# Side-chain changes in a nanobody against a YbgC/FadM thioesterase

Target, a YbgC/FadM family acyl-CoA thioesterase from Campylobacterales: MRLRVYYEDTDCGGIVYHANYFKYCERARSEVFFKAHLIPQDQEHAFVIQSLQAQFGAPAMLGDSLEVQTQLLALKKVSVSLQQEIFKITSQKPELLFSMQIKIGFIHLPTKTATRIPPHFVRLLHGLQ

Starting nanobody: EVQLLESGGGEVQPGGSLRLSCAASGFTLGYLFISWYRQAPGKQREWVSTIWSEDDTRYAESVKGRFTISRDNAKNTLYLQMSSLRAEDTAVYYCARVGGSLKDSGLKNPNAVWGQGTLVTVKP

The site lay on target strands bearing polar residues (R2, Q55, E67, Q69, Q71, E85) and hydrophobic ones (F87, L96, L97), and on the target loop from I89 to P94. All structures and outcomes here were computed predictions, untested by experiment.

Numbering is sequential along each chain, without an antibody scheme, and residues are the binder's unless marked as the target's. Each step was built on, and compared with, the best design so far, called the template.

Step 1. For L102M, the prediction was essentially unchanged binding. In CDR3, L102 had rested against target Q55, L96 and L97; methionine kept target L96 and reached target F56, G57 and F98. Either hydrophobic side chain apparently suited this patch, and the template retained leucine.

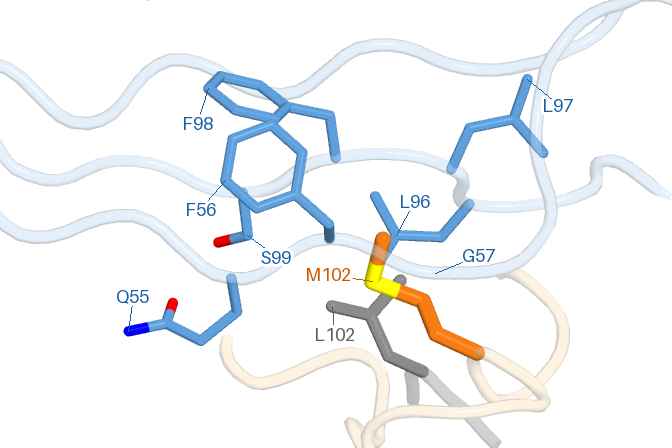
L102M beside target Q55, F56, L96 and F98, with the old side chain gray, the new one orange and target residues blue. These views use one predicted model apiece and draw its polar contacts as dashes; the text follows the consensus of the predictions, so the two can differ.

Step 2. Under F33I+P110L, predicted binding improved, and the variant became the template. In CDR1, I33 kept phenylalanine's contacts with target Q69, F87 and P94. In CDR3, L110 lay against target Q55, whereas proline had only grazed target Q83. Target Q69 lost contact with L32 but gained a hydrogen bond to the Y31 backbone. Better packing at either changed position could have been responsible.

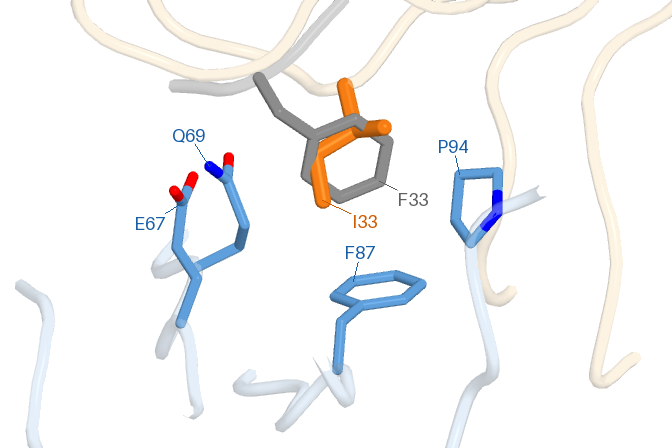
F33I with target E67, Q69, F87 and P94.

Step 3. L29I+D56R amounted to a downgrade in modelled binding and was discarded. Position 29 made no stable contact in either form. In CDR2, D56 had formed a salt bridge with target R2, and arginine put a positive charge there instead. Repulsion was the likely cause, although E54 picked up a bridge to target R2 and W52 also lost target F87.

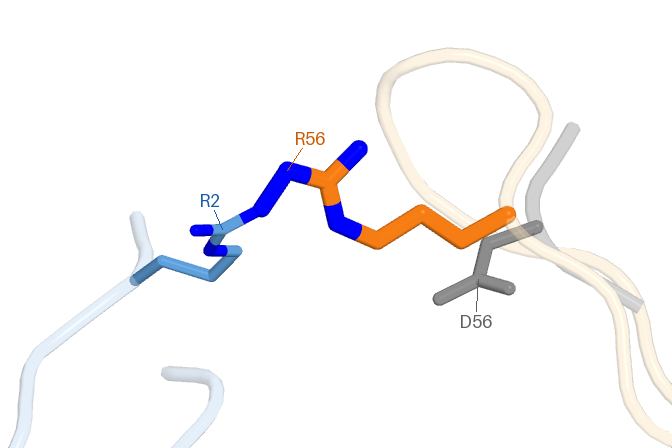
D56R beside target R2.

Step 4. The L110W variant was predicted to engage the target about as strongly as the template, and was not kept. Tryptophan gave up leucine's contact with target Q55 and only brushed target E85 and S99, while R97 lost its salt bridge to target E85. Neither lost contact seemed essential.

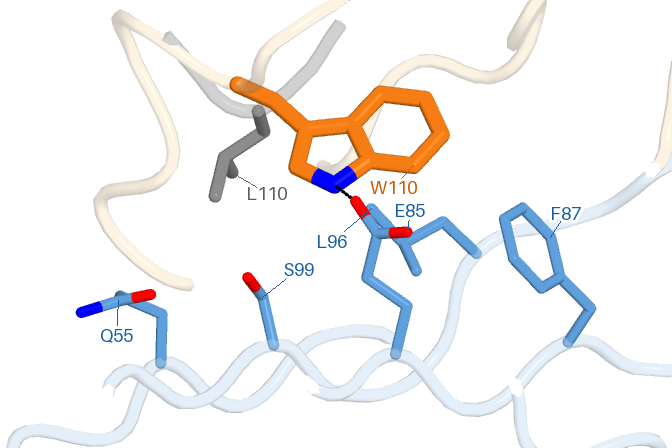
L110W with target Q55, E85 and S99.

Step 5. R97I+G106D appeared to impair predicted binding severely and was rejected. In CDR3, R97 had hydrogen-bonded to target Q71 and paired with target E85, which isoleucine cannot do. G106 had no lasting contact, but aspartate may have restricted the loop's shape. The variant could not be placed reliably, leaving the cause unresolved.

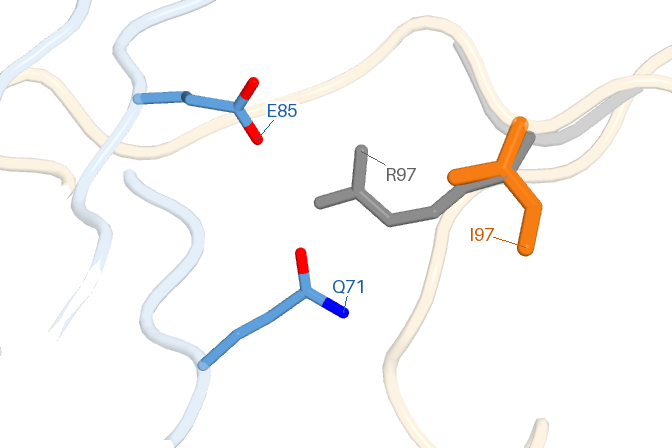
R97I laid onto the earlier pose, with target Q71 and E85.

Step 6. After L107I, the modelled interface was plausibly as stable as before. Leucine in CDR3 had contacted target Q55; isoleucine added target F56, G57 and L96, and L110 reached target Q101. Broader contact from an equally sized side chain brought no evident benefit, so the template stood.

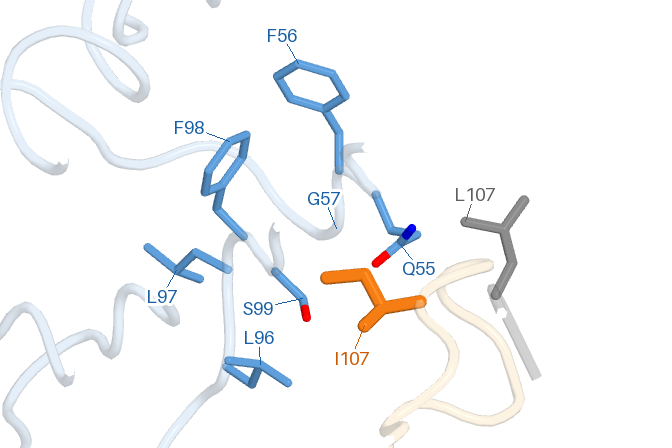
L107I with target Q55, F56, G57 and L96, the old binder laid onto the new pose.

Step 7. For G99E, the expectation was little change in binding, and glycine was retained. G99 in CDR3 had skimmed target F87 and L96, whereas glutamate formed a salt bridge with target K93. The cost of stripping water from the charges may have offset their attraction.

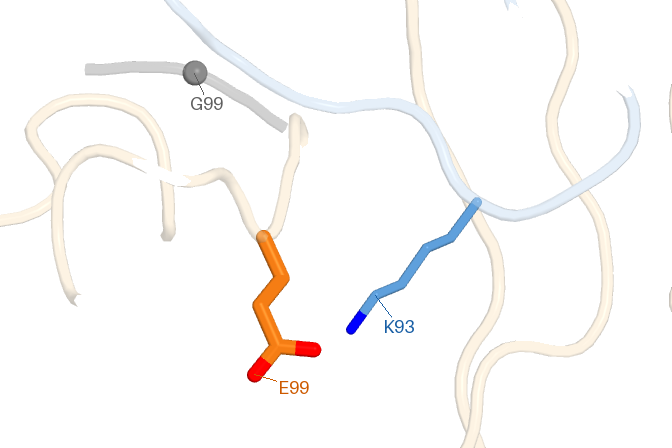
G99E beside target K93, the old binder laid onto the new pose.

Step 8. With L32T, computed binding improved, giving a new template. Leucine in CDR1 had leaned on target Q71; the smaller, polar threonine only grazed target Q69. Elsewhere, E54 gained packing and a salt bridge with target R2, while D56 lost its packing there and R97 its bridge to target E85. Threonine's own contacts did not explain the gain, which may have been indirect.

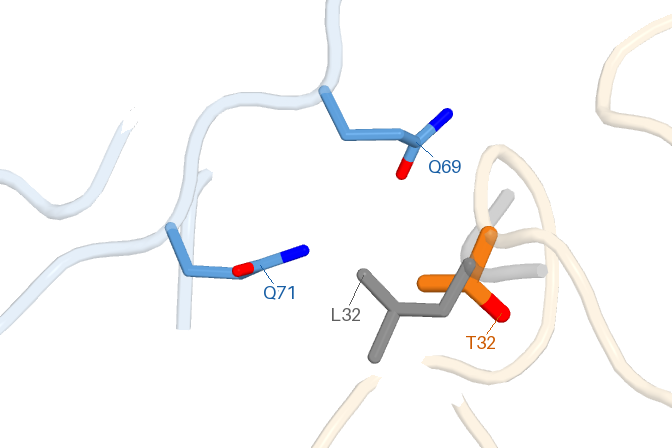
L32T with target Q69 and Q71.

Step 9. Y31R+G100T represented a large downgrade in predicted binding and was dropped. No dependable bound arrangement emerged. Y31 had bonded to target Q69 through its backbone, and G100 in CDR3 had lightly touched target P94. Losing either the aromatic ring or glycine's flexibility could have distorted a loop.

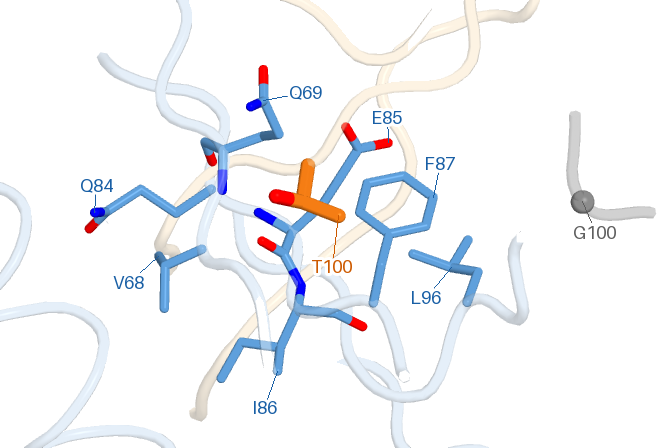
G100T laid onto the earlier pose, with target Q69, E85, F87 and L96.

Step 10. The R58Y+G100T variant was modelled as engaging the target less strongly than the template, and was set aside. In CDR2, tyrosine lay along target I89, T90 and S91 but lacked arginine's hydrogen bond to the target T90 backbone. T100 made no persistent contact. The lost bond, the lost glycine or both may have mattered.

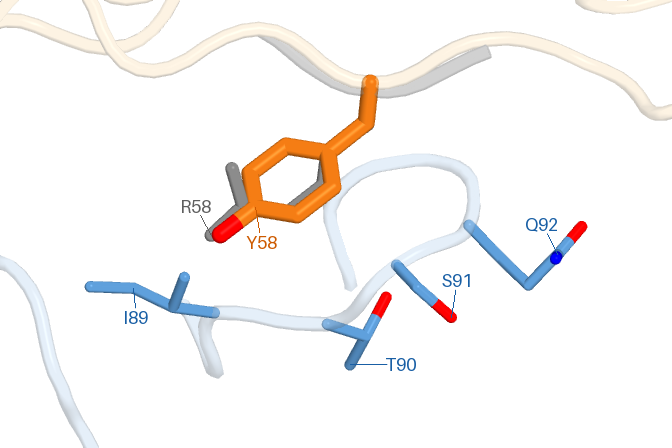
R58Y with target I89, T90, S91 and Q92.

Step 11. S53G+L107Y appeared to weaken computed binding and was not adopted. Glycine removed the CDR2 hydrogen bond from S53 to target E67. L107 by now covered target Q55 to G57 and L96 to F98; in a shifted pose, tyrosine met target Q55, L96 and S99 and hydrogen-bonded to target E85. That bond apparently did not repay the combined losses.

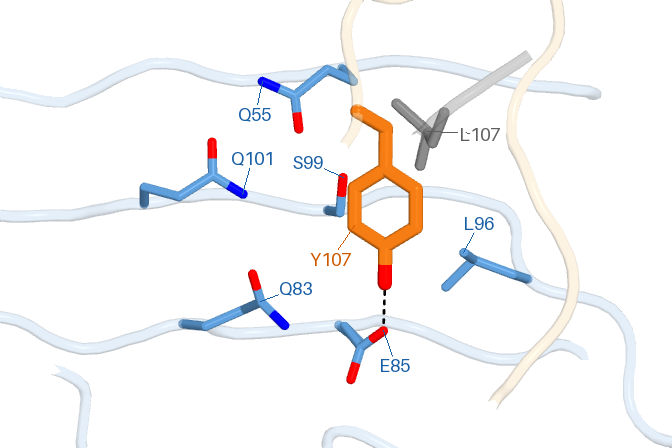
L107Y with target Q55, E85, L96 and S99, the old binder laid onto the new pose.

Step 12. After S53P+G100I, the predicted interface was far less stable, and the template stayed. The binder found no convincing placement. Proline lacks the hydroxyl that serine could offer target E67, and isoleucine added bulk where glycine had skirted target P94. Either change may also have strained its loop.

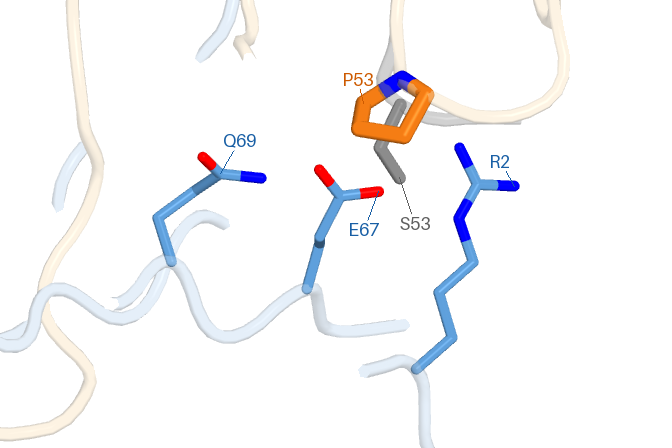
S53P laid onto the earlier pose, with target R2, E67 and Q69.

Step 13. For S53M, the prediction was weaker binding, so serine remained. Methionine packed against target E67 and Q69 but hydrogen-bonded to that glutamate only through its backbone. Target Q69 also lost its Y31 bond and I33 packing, while gaining a bond to the I33 backbone. This isolated change suggested that position 53 suited a small hydrogen-bond donor.

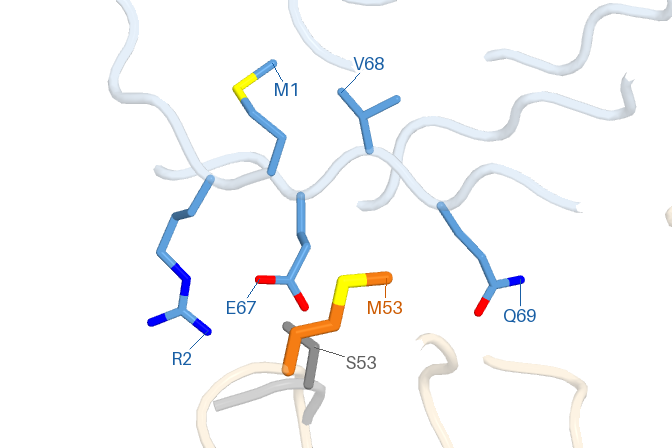
S53M with target R2, E67 and Q69.

Step 14. Under W52N+S105W, expected binding was greatly impaired, and the pair was rejected. W52 in CDR2 had spanned target E67, F87, I89 and P94, a surface probably too broad for asparagine. S105 in CDR3 had hydrogen-bonded to the target L96 backbone, where tryptophan might not fit. No reliable complex formed, and the effects could not be separated.

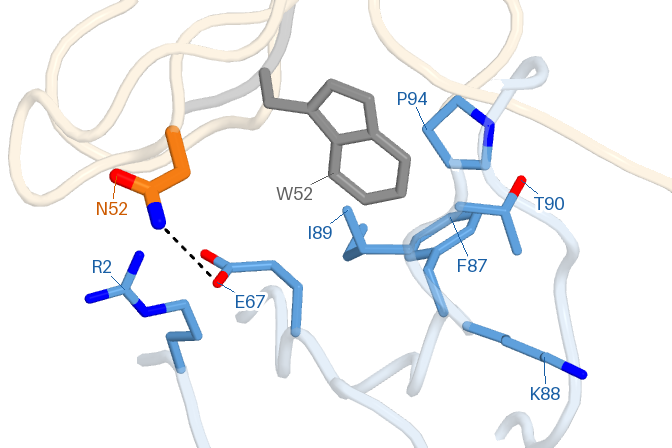
W52N with target E67, F87, I89 and P94.

Step 15. T32V+D104G came out as a downgrade in predicted binding and was discarded. Valine, like threonine, made only glancing contact, while glycine removed the CDR3 salt bridge from D104 to target K93. E54 also lost its bridge to target R2. Reduced charge pairing was a plausible cause, though neither change was tested alone.

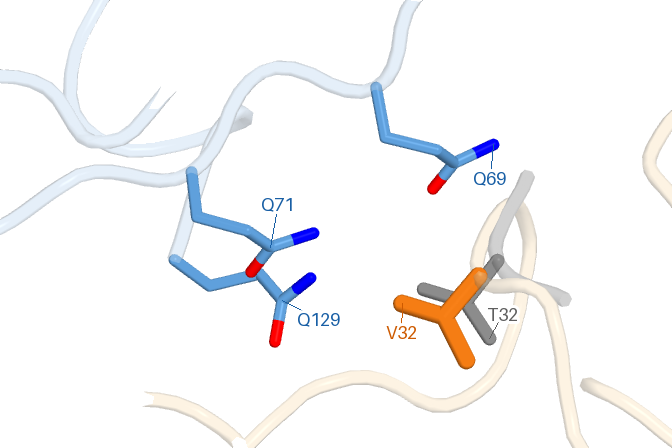
T32V with target Q69, Q71 and Q129.

Step 16. The D56R+N111S variant was predicted to engage the target far less strongly than the template, and was rejected. Arginine again replaced a salt bridge to target R2 with a like charge. In CDR3, S111 kept the hydrogen bond to target E85 but lost asparagine's packing against target Q83 and E85. Repulsion and poorer packing may have compounded.

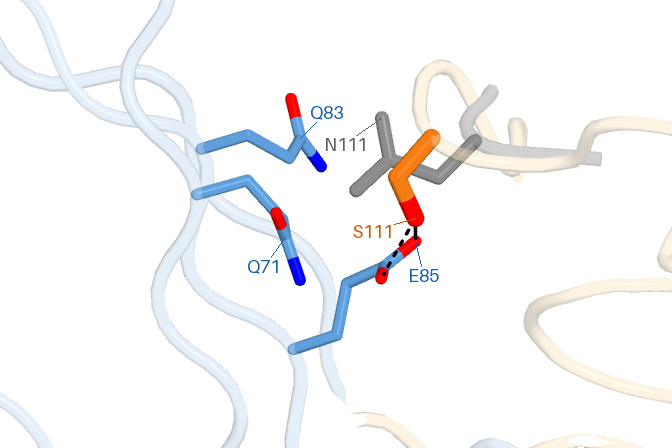
N111S with target Q71, Q83 and E85.

The best design carried L32T+F33I+P110L, from steps 2 and 8. It had a confidently modelled interface and was predicted to bind far better than the starting nanobody.

Final nanobody: EVQLLESGGGEVQPGGSLRLSCAASGFTLGYTIISWYRQAPGKQREWVSTIWSEDDTRYAESVKGRFTISRDNAKNTLYLQMSSLRAEDTAVYYCARVGGSLKDSGLKNLNAVWGQGTLVTVKP

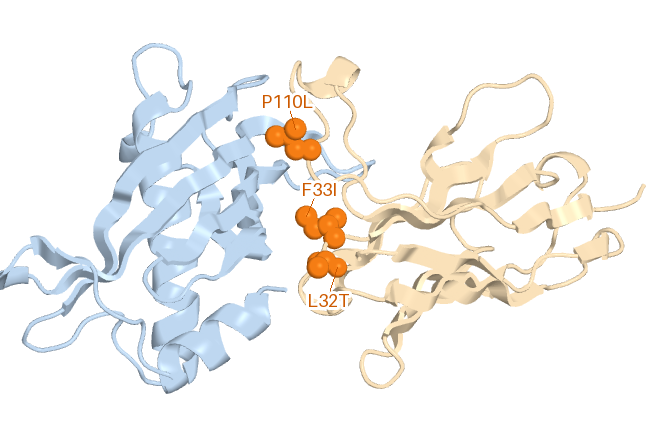
The final complex, with the target pale blue, the binder pale orange and the changed side chains as orange spheres.

Overall, the predictions favored hydrophobic packing supported by matched polar contacts. I33 and the large aromatic W52 covered target F87 and P94, while an aliphatic residue at 107 met the patch around target Q55 and L96. Acidic E54 and D56 faced target R2, and D104 faced target K93. Hydrogen bonds ran from S53 to target E67, from N111 to target E85, and from R58 and S105 to the target backbone.

Single changes most directly supported threonine over leucine at 32 and serine over methionine at 53. Paired changes argued, less conclusively, against positive charge at 56, replacing glycine at 100, shrinking W52, or enlarging S105. New contacts at 99, 102 and 107 did not by themselves improve predicted binding.